Designing a minibinder against a putative nickel-responsive regulator

The target is a putative nickel-responsive regulator from the Asgard group.

Target sequence: MVLKRFGVSIPEDLLKDFDRQVEERGYVGRSEALRDAMRLYISQYDWESGKKQVTASLNIVYSHKPKVMADLIKVQHSSEAHVISTVHVHISKTHCLEVITLRGSKEAILKLANTISGITGIEYSRLFTFSLPDDNNVHTHSH

Starting binder sequence: DAVEEVIDILYLAFGEENSRVSPIRREGNIFIFYHEDLRTGLILLVIIIDYGDDYTMFEFEIARRRQ

Predicted complex (target, then binder):
């Protein structure tokens, strides 16, 4: 295995929070934790493409503004993905949490998730996908 | 007013002229109604739990016209 070195510019507060997680989770150092974060990021987009119907949840946080909510509702129900349900919760006086349950093809779900993450006022967006259990749905990690 | 705010948001999303809002059923602090988008036949079931200063909204797509 050939290791490569590169540098990044990171906001101080983000790096402080990352270092806290590195220590809390028992990593030897930043490099080990960063490699795991990169693998996780990559793996959430490596799930098998195809015509198989996928269930997903899209979790978003945004500023409590009527226009943002209206744009979200409009985009959700004009998409090719089937929006099963949406839960909208005020998590503070200034921010809302919304959980959107989706069904559709990988392509349709990713298109909707990407469109939503691009709406002005969305501050956090995370997509979780769930495939039906098949032969080996459990990941086995080597040492 | 939580209900009024939600209806205004639906009007922003779909256009007031394209919206039909059902009578609102109230059970304590829970409000239930349907919103129909007259252009597409999309029907949303909307449930609002009103806490006074805050609210939670549930929204379900229950019907859609096929073109």

All structures and changes in binding described here come from computation, not from experiment.

1. What does M57T/F58M do in the binder's fifth strand? The pair is predicted to be strongly damaging, and the starting design remains the running best. Binder Met57 pairs its backbone with target His88 and rests against that residue, while binder Phe58 covers target Val87. The variant cannot be placed reliably on the target. Smaller side chains may support the strand pairing less well, but neither mutation is tested alone.

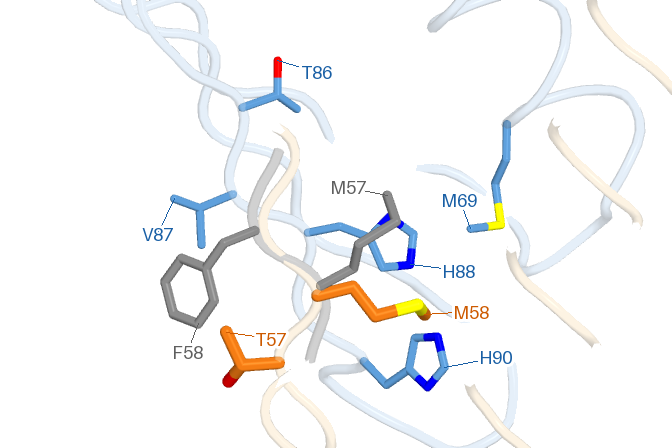
M57T/F58M near target Met69, Thr86, Val87, His88 and His90, with old side chains in gray, new ones in orange and target residues in blue. These views use one predicted model apiece and draw its polar contacts as dashes; the text follows the consensus of the predictions, so the two can differ.

2. How does the binder fare with L12Y/A13T/L44F? These mutations are expected to hurt badly and are dropped. In the binder's helix, Leu12 touches target Ala70, and Ala13 sits against target Ala70 and Ile73. Binder Leu44, in the fourth strand, meets target His77. Every replacement is bulkier, so crowding against the target helix is plausible, though there is no dependable model of the complex to confirm it.

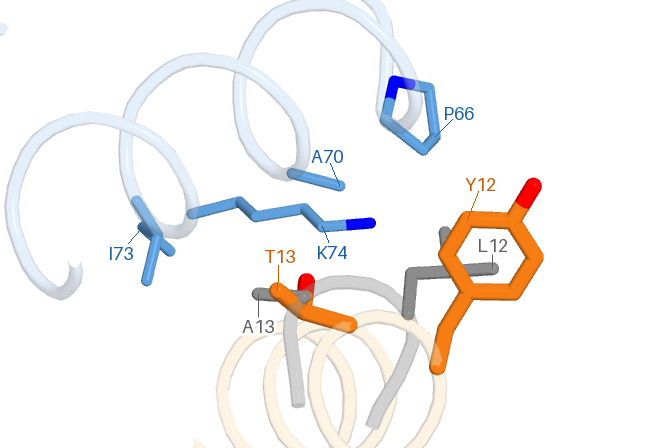
L12Y/A13T beside target Pro66, Ala70, Ile73 and Lys74.

3. What follows from I9M/F58K? The result is computed to be unfavorable, so the running best stands. Ile9 in the binder's helix normally nestles among target Pro66, Met69 and Ala70. The variant's position is uncertain, but it trades this branched side chain for a flexible one and puts a charge where binder Phe58 met the nonpolar target Val87. Either could weaken hydrophobic packing.

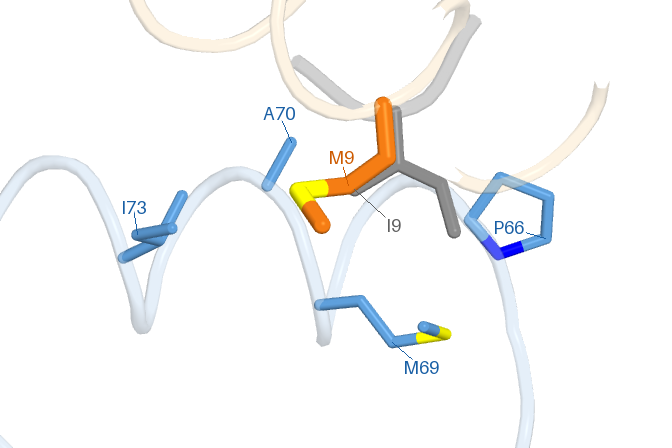
I9M among target Pro66, Met69, Ala70 and Ile73.

4. What is the effect of L44Y/M57R? It is predicted to be highly deleterious, and neither mutation is kept. Tyrosine enlarges the binder side chain facing target His77, and arginine brings a positive charge to the one lying against target His88. No trustworthy bound arrangement emerges, leaving it open whether bulk, charge or something else is responsible.

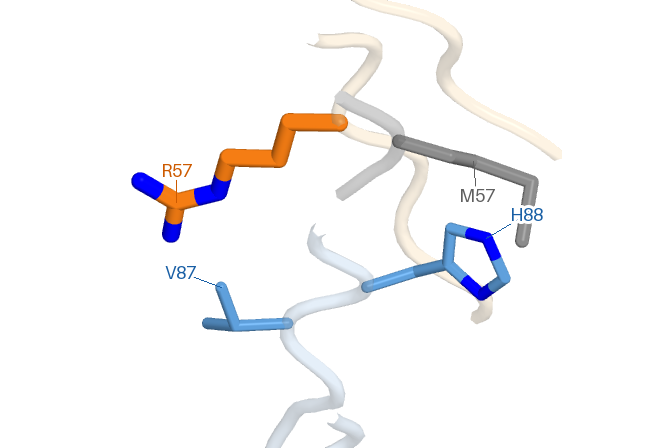
M57R next to target Val87 and His88.

5. How does I9T/F60L compare with the running best? It is predicted to be neutral and is not carried forward. Binder Thr9 still touches target Met69 and Ala70 but no longer reaches Pro66, and binder Leu60 lies against target Ser85 as the phenylalanine did. The hydrogen bond from binder Glu61 to target His77 also disappears. Both mutated positions seem able to accept a somewhat smaller side chain.

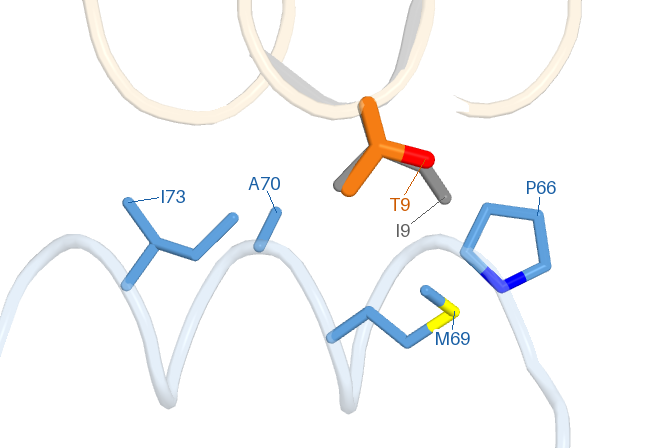
I9T with target Pro66, Met69, Ala70 and Ile73.

6. What happens with Y55H/T56S/E59S, all in the binder's fifth strand? The set is expected to reduce affinity and is set aside. Beforehand, binder Tyr55 leans on target His90, and binder Thr56 only grazes the target strand. Binder Glu59 hydrogen-bonds to target His77 and Thr86 and pairs with the Thr86 backbone. Shortening these side chains may thin the interface, although the variant's own contacts cannot be modelled with confidence.

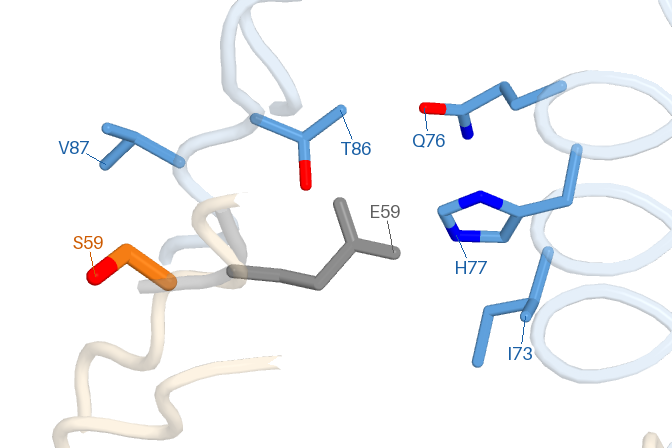
E59S near target Ile73, Gln76, His77, Thr86 and Val87.

7. What comes of L12I/D54N/E59R? It is predicted to be highly advantageous and becomes the running best. Binder Arg59 keeps the hydrogen bonding to target Thr86 and lets go of His77. It now lies along target Ile73 and Thr86, hydrogen-bonds to Gln76 and forms a salt bridge with Glu98. Binder Ile12 still meets target Ala70, binder Asn54 touches target His90 without the former hydrogen bond, and binder Tyr55 gains contact with target His88. A long, positive side chain near an acidic target residue is a likely source of the gain, though this round does not isolate it.

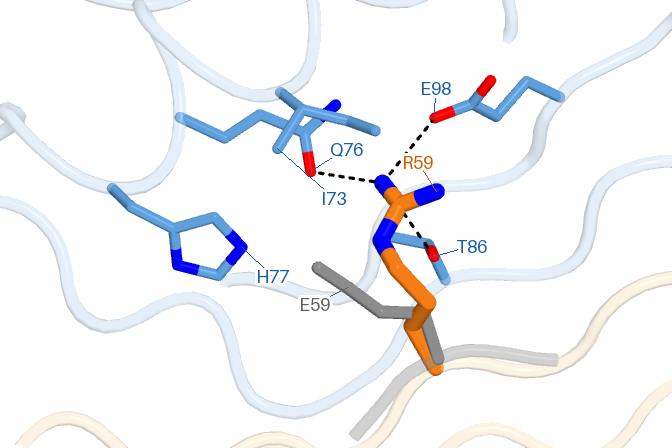
E59R with target Ile73, Gln76, His77, Thr86 and Glu98.

8. How does this design respond to F14Q/L44H? The mutations are predicted to be tolerated, without displacing the running best. Phe14 in the binder's helix covers target Ile73 and His77, whereas glutamine gives up Ile73 and hydrogen-bonds to His77. Binder His44 touches target His77 as leucine did. Meanwhile binder Arg59 loses its side-chain hydrogen bonds to target Gln76 and Thr86, so gains and losses may roughly cancel.

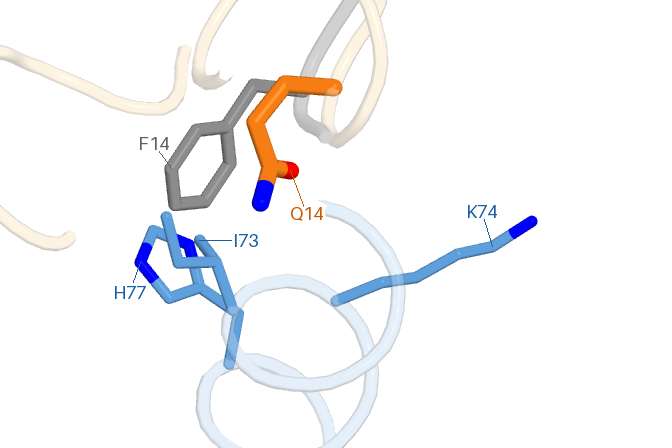
F14Q beside target Ile73, Lys74 and His77.

9. What does L44Y/N54M/R59E do? It is computed to be very unfavorable and is discarded. Binder Glu59 retains only the backbone pairing with target Thr86, losing the arginine's contacts with target Ile73, Gln76 and Glu98. Binder Tyr44 hardly reaches target His77, and binder Leu42 loses touch with it. Binder Met54, in a loop, adds target Ser92 to its His90 contact, apparently too little to compensate. Repulsion between the new glutamate and target Glu98 may contribute.

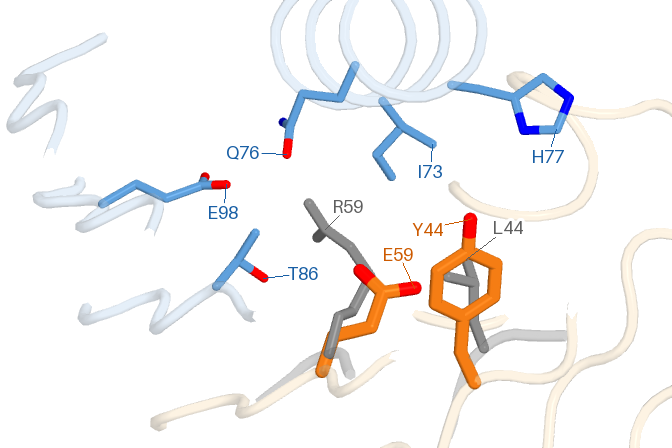
L44Y/R59E near target Ile73, Gln76, His77, Thr86 and Glu98.

10. Where does I12V/A13P/Y55K lead? It is expected to reduce affinity sharply, leaving the running best in place. Binder Ile12 and Ala13 ordinarily meet the target helix around Ala70, while binder Tyr55 contacts target His64, His88 and His90. The variant finds no convincing placement. Proline may distort the binder's helix, and lysine lacks the flat ring that can lie against histidines, but these effects cannot be separated.

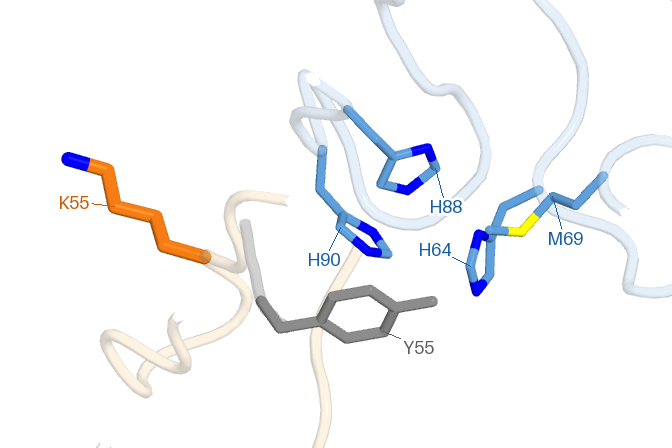
Y55K, with the variant overlaid on the earlier design's pose, near target His64, Met69, His88 and His90.

11. What is the outcome of N54D/E61P? The pair is predicted to be beneficial and is carried forward in the new running best. Binder position 54 returns to aspartate and still touches target His90. In the fifth strand, binder Glu61 had a backbone hydrogen bond with target Ile84, whereas proline rests its nonpolar ring on target Val83. Binder Thr40 gains a hydrogen bond to target His77, and binder Arg59 loses its side-chain bond to target Thr86. The new packing and a stiffer backbone could explain the gain, but the aspartate may share the credit.

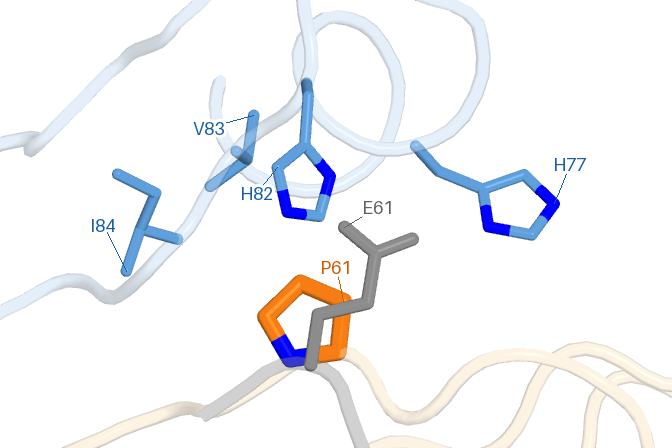
E61P with target His77, His82, Val83 and Ile84.

12. How does I9Y/R59K turn out? It is predicted to be severely damaging and is not kept. Binder Lys59 preserves the salt bridge to target Glu98 and hydrogen-bonds to Thr86, but loses Ile73 and Gln76. Binder Tyr9 leaves target Ala70 and hydrogen-bonds to target His64, while still touching Pro66 and Met69. Positive charge alone may not substitute for arginine, or tyrosine may fit poorly against the target helix, or both.

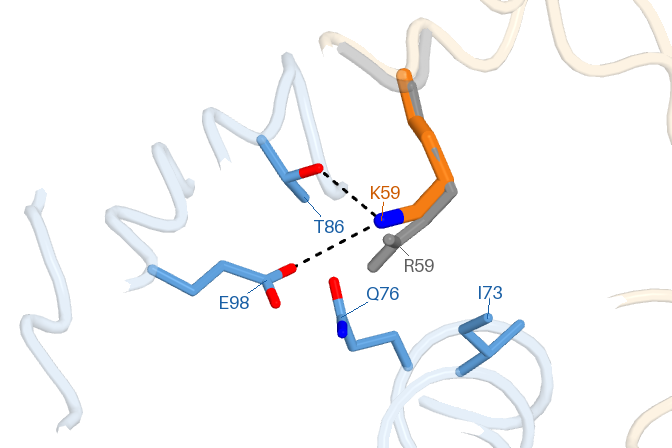
R59K among target Ile73, Gln76, Thr86 and Glu98.

13. What results from D37P/F58D/R59E? The combination is expected to hurt greatly, and the running best is unchanged. In the binder's third strand, proline removes the Asp37 side chain that hydrogen-bonds to target His77. The other mutations put negative charges where the binder faced the target's nonpolar Val87 and acidic Glu98. Each is a plausible liability, but the modelled complex is too uncertain to tell them apart.

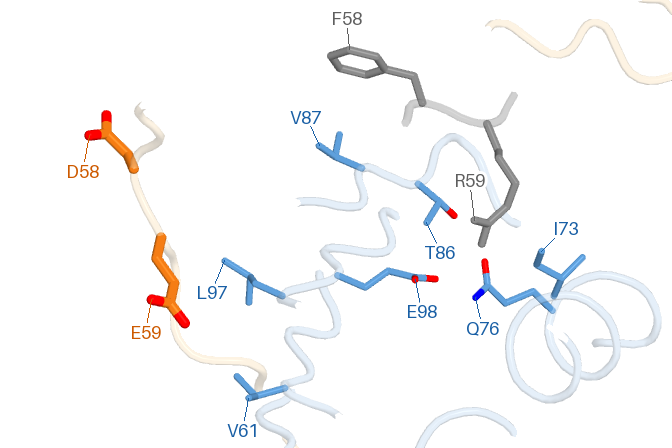
F58D/R59E, with the variant overlaid on the earlier design's pose, near target Ile73, Gln76, Thr86, Val87 and Glu98.

14. How does the design fare with E5N/R59E? This pair is computed to be strongly unfavorable and is dropped. Glu5 in the binder's helix only brushes target His64 and Met69, and asparagine makes no lasting contact. Binder Glu59 hydrogen-bonds to target Thr86 but forfeits Ile73, Gln76 and Glu98. Around target His77, hydrogen bonds from binder Asp37 and Thr40 give way to contacts from binder Leu44 and Arg64. Since position 5 is peripheral, losing Arg59 is the likelier cause.

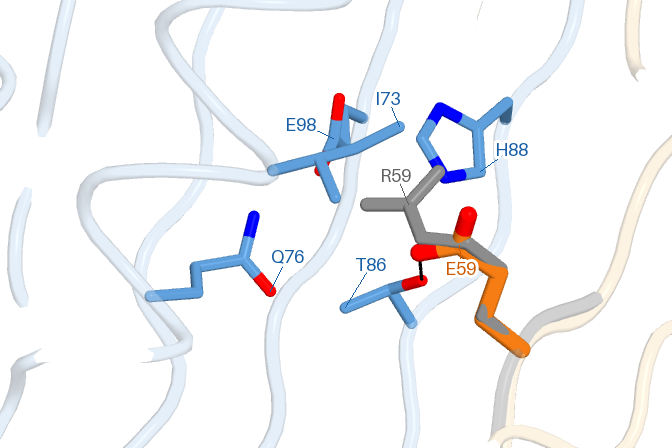
R59E beside target Ile73, Gln76, Thr86, His88 and Glu98.

15. What is the effect of F14H/D54H? It is predicted to be deleterious, so the running best stays. Binder His14 touches target Ile73 and His77 as phenylalanine did, binder His54 remains against target His90, and binder Tyr55 gains contact with target His64. The contacts do not account for the decline.

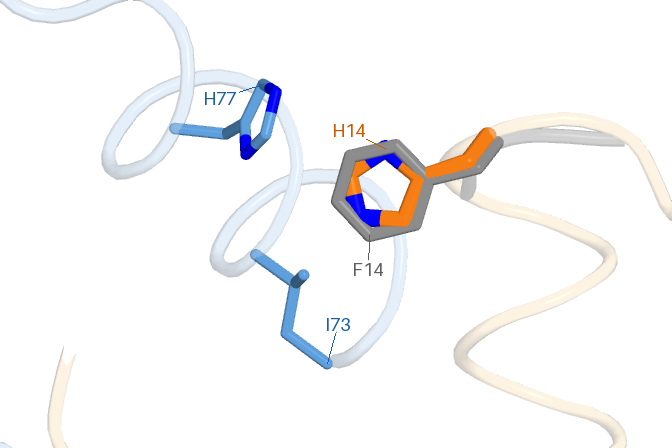
F14H next to target Ile73 and His77.

16. What happens with L10A/L44A/F60W? The set is expected to reduce affinity and is left behind. Binder Leu10 sits against target Ile73 and binder Leu44 skims it, but neither alanine holds a contact with the target. Binder Trp60 stays on target Ser85. Binder Phe14 picks up target Lys74, while binder Thr40 and Arg59 lose their hydrogen bonds to target His77 and Gln76, respectively. Reduced nonpolar cover over Ile73 may be to blame, as may the bulk of tryptophan.

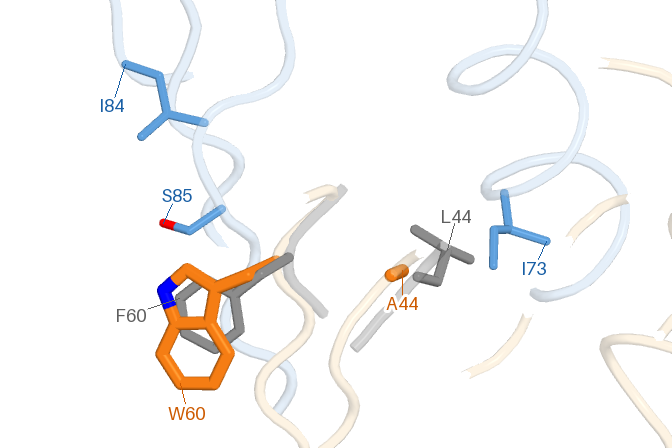
L44A/F60W with target Ile73, Ile84 and Ser85.

17. How does D37L/F60Y compare? It is predicted to be very damaging and is not adopted. Binder Leu37 still touches target His77 but cannot hydrogen-bond to it as aspartate did, and binder Thr40 loses its bond there too. Binder Tyr60 keeps the contact with target Ser85, although binder Thr56 parts from target Val89. A preference of His77 for a polar partner at position 37 would fit, but the added hydroxyl at position 60 cannot be ruled out.

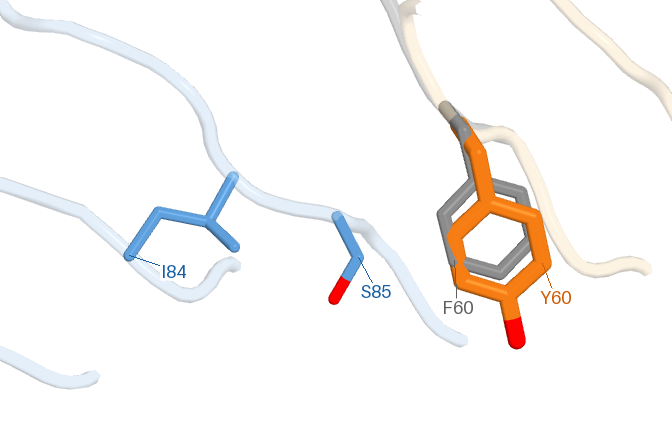
F60Y beside target Ile84 and Ser85.

18. What follows from F14Y/D54S? The result is computed to be highly unfavorable, and the running best holds. Binder Tyr14 maintains contact with target Ile73 and His77, as binder Ser54 does with target His90. Elsewhere, binder Pro61 leaves target Val83, binder Thr40 loses its bond to target His77, and binder Arg59 regains one to target Thr86. These modest shifts do not clearly explain so large an effect.

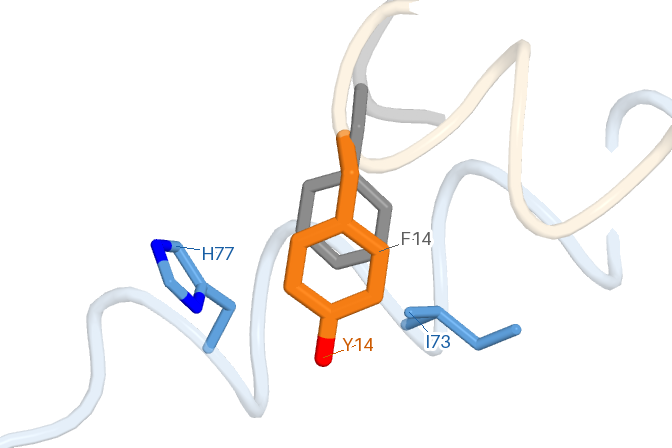
F14Y near target Ile73 and His77.

19. What does F14L/L42Y do? It is predicted to be neutral, and the running best is retained. Binder Leu14 covers target Ile73 and His77, suggesting that an aromatic ring is not essential there. Binder Tyr42, in the fourth strand, meets target His77 as leucine did. The hydrogen bond from binder Thr40 to target His77 disappears here too, so its loss alone probably does not explain the earlier declines.

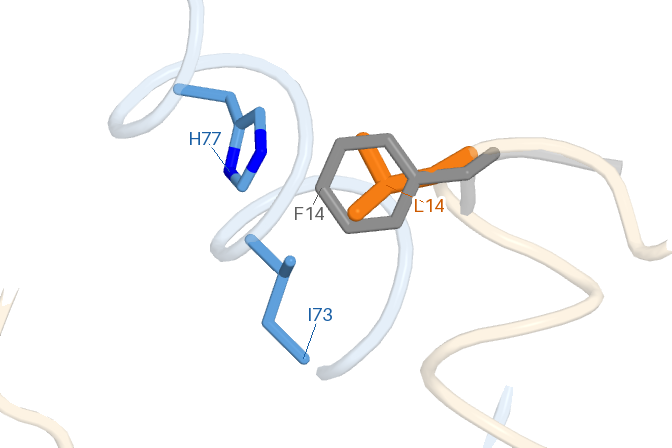
F14L with target Ile73 and His77.

The best design overall comes from round 11. It differs from the start by L12I/E59R/E61P, has a confidently modelled interface and is predicted to bind far better.

Final binder sequence: DAVEEVIDILYIAFGEENSRVSPIRREGNIFIFYHEDLRTGLILLVIIIDYGDDYTMFRFPIARRRQ

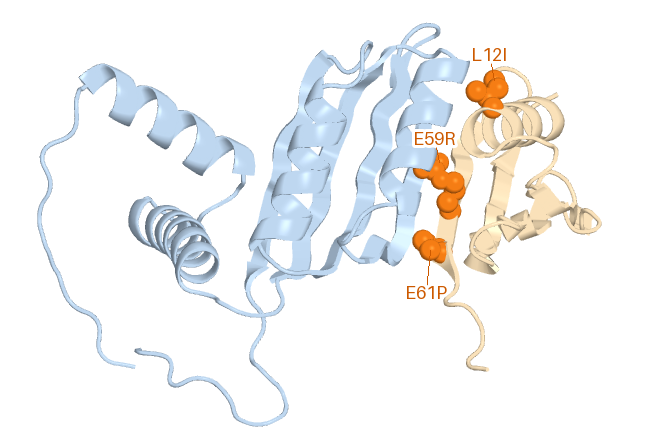
The whole final complex, with the target in pale blue, the binder in pale orange and the side chains that differ from the start as orange spheres.

The predictions favor a binder that pairs a strand with the target's strand while covering the neighboring helix. The backbones of binder Met57 and Arg59 pair with target His88 and Thr86. Arginine at 59 is the best-supported preference, since it combines packing against target Ile73, a hydrogen bond to Gln76 and a salt bridge to Glu98. Along the same strand, the favored design sets Tyr55 against target His88 and His90, the large nonpolar Phe58 against target Val87, and Pro61 against target Val83. Phenylalanine or leucine serves at binder position 60.

Against the target helix, the predictions favor nonpolar side chains at binder positions 9, 10 and 12, with a small alanine at 13, although threonine is tolerated at 9. Binder position 14 accepts phenylalanine, leucine or glutamine in the combinations tried. Target His77 appears well served by packing from binder Leu42 and a hydrogen bond from binder Asp37.

The predictions disfavor replacing binder Arg59, especially with glutamate. They also weigh against a charge at binder position 58, proline in the helix, phenylalanine or tyrosine at 44, and side chains larger than phenylalanine at 60. Because every round combines mutations, each of these preferences is an inference from the series as a whole.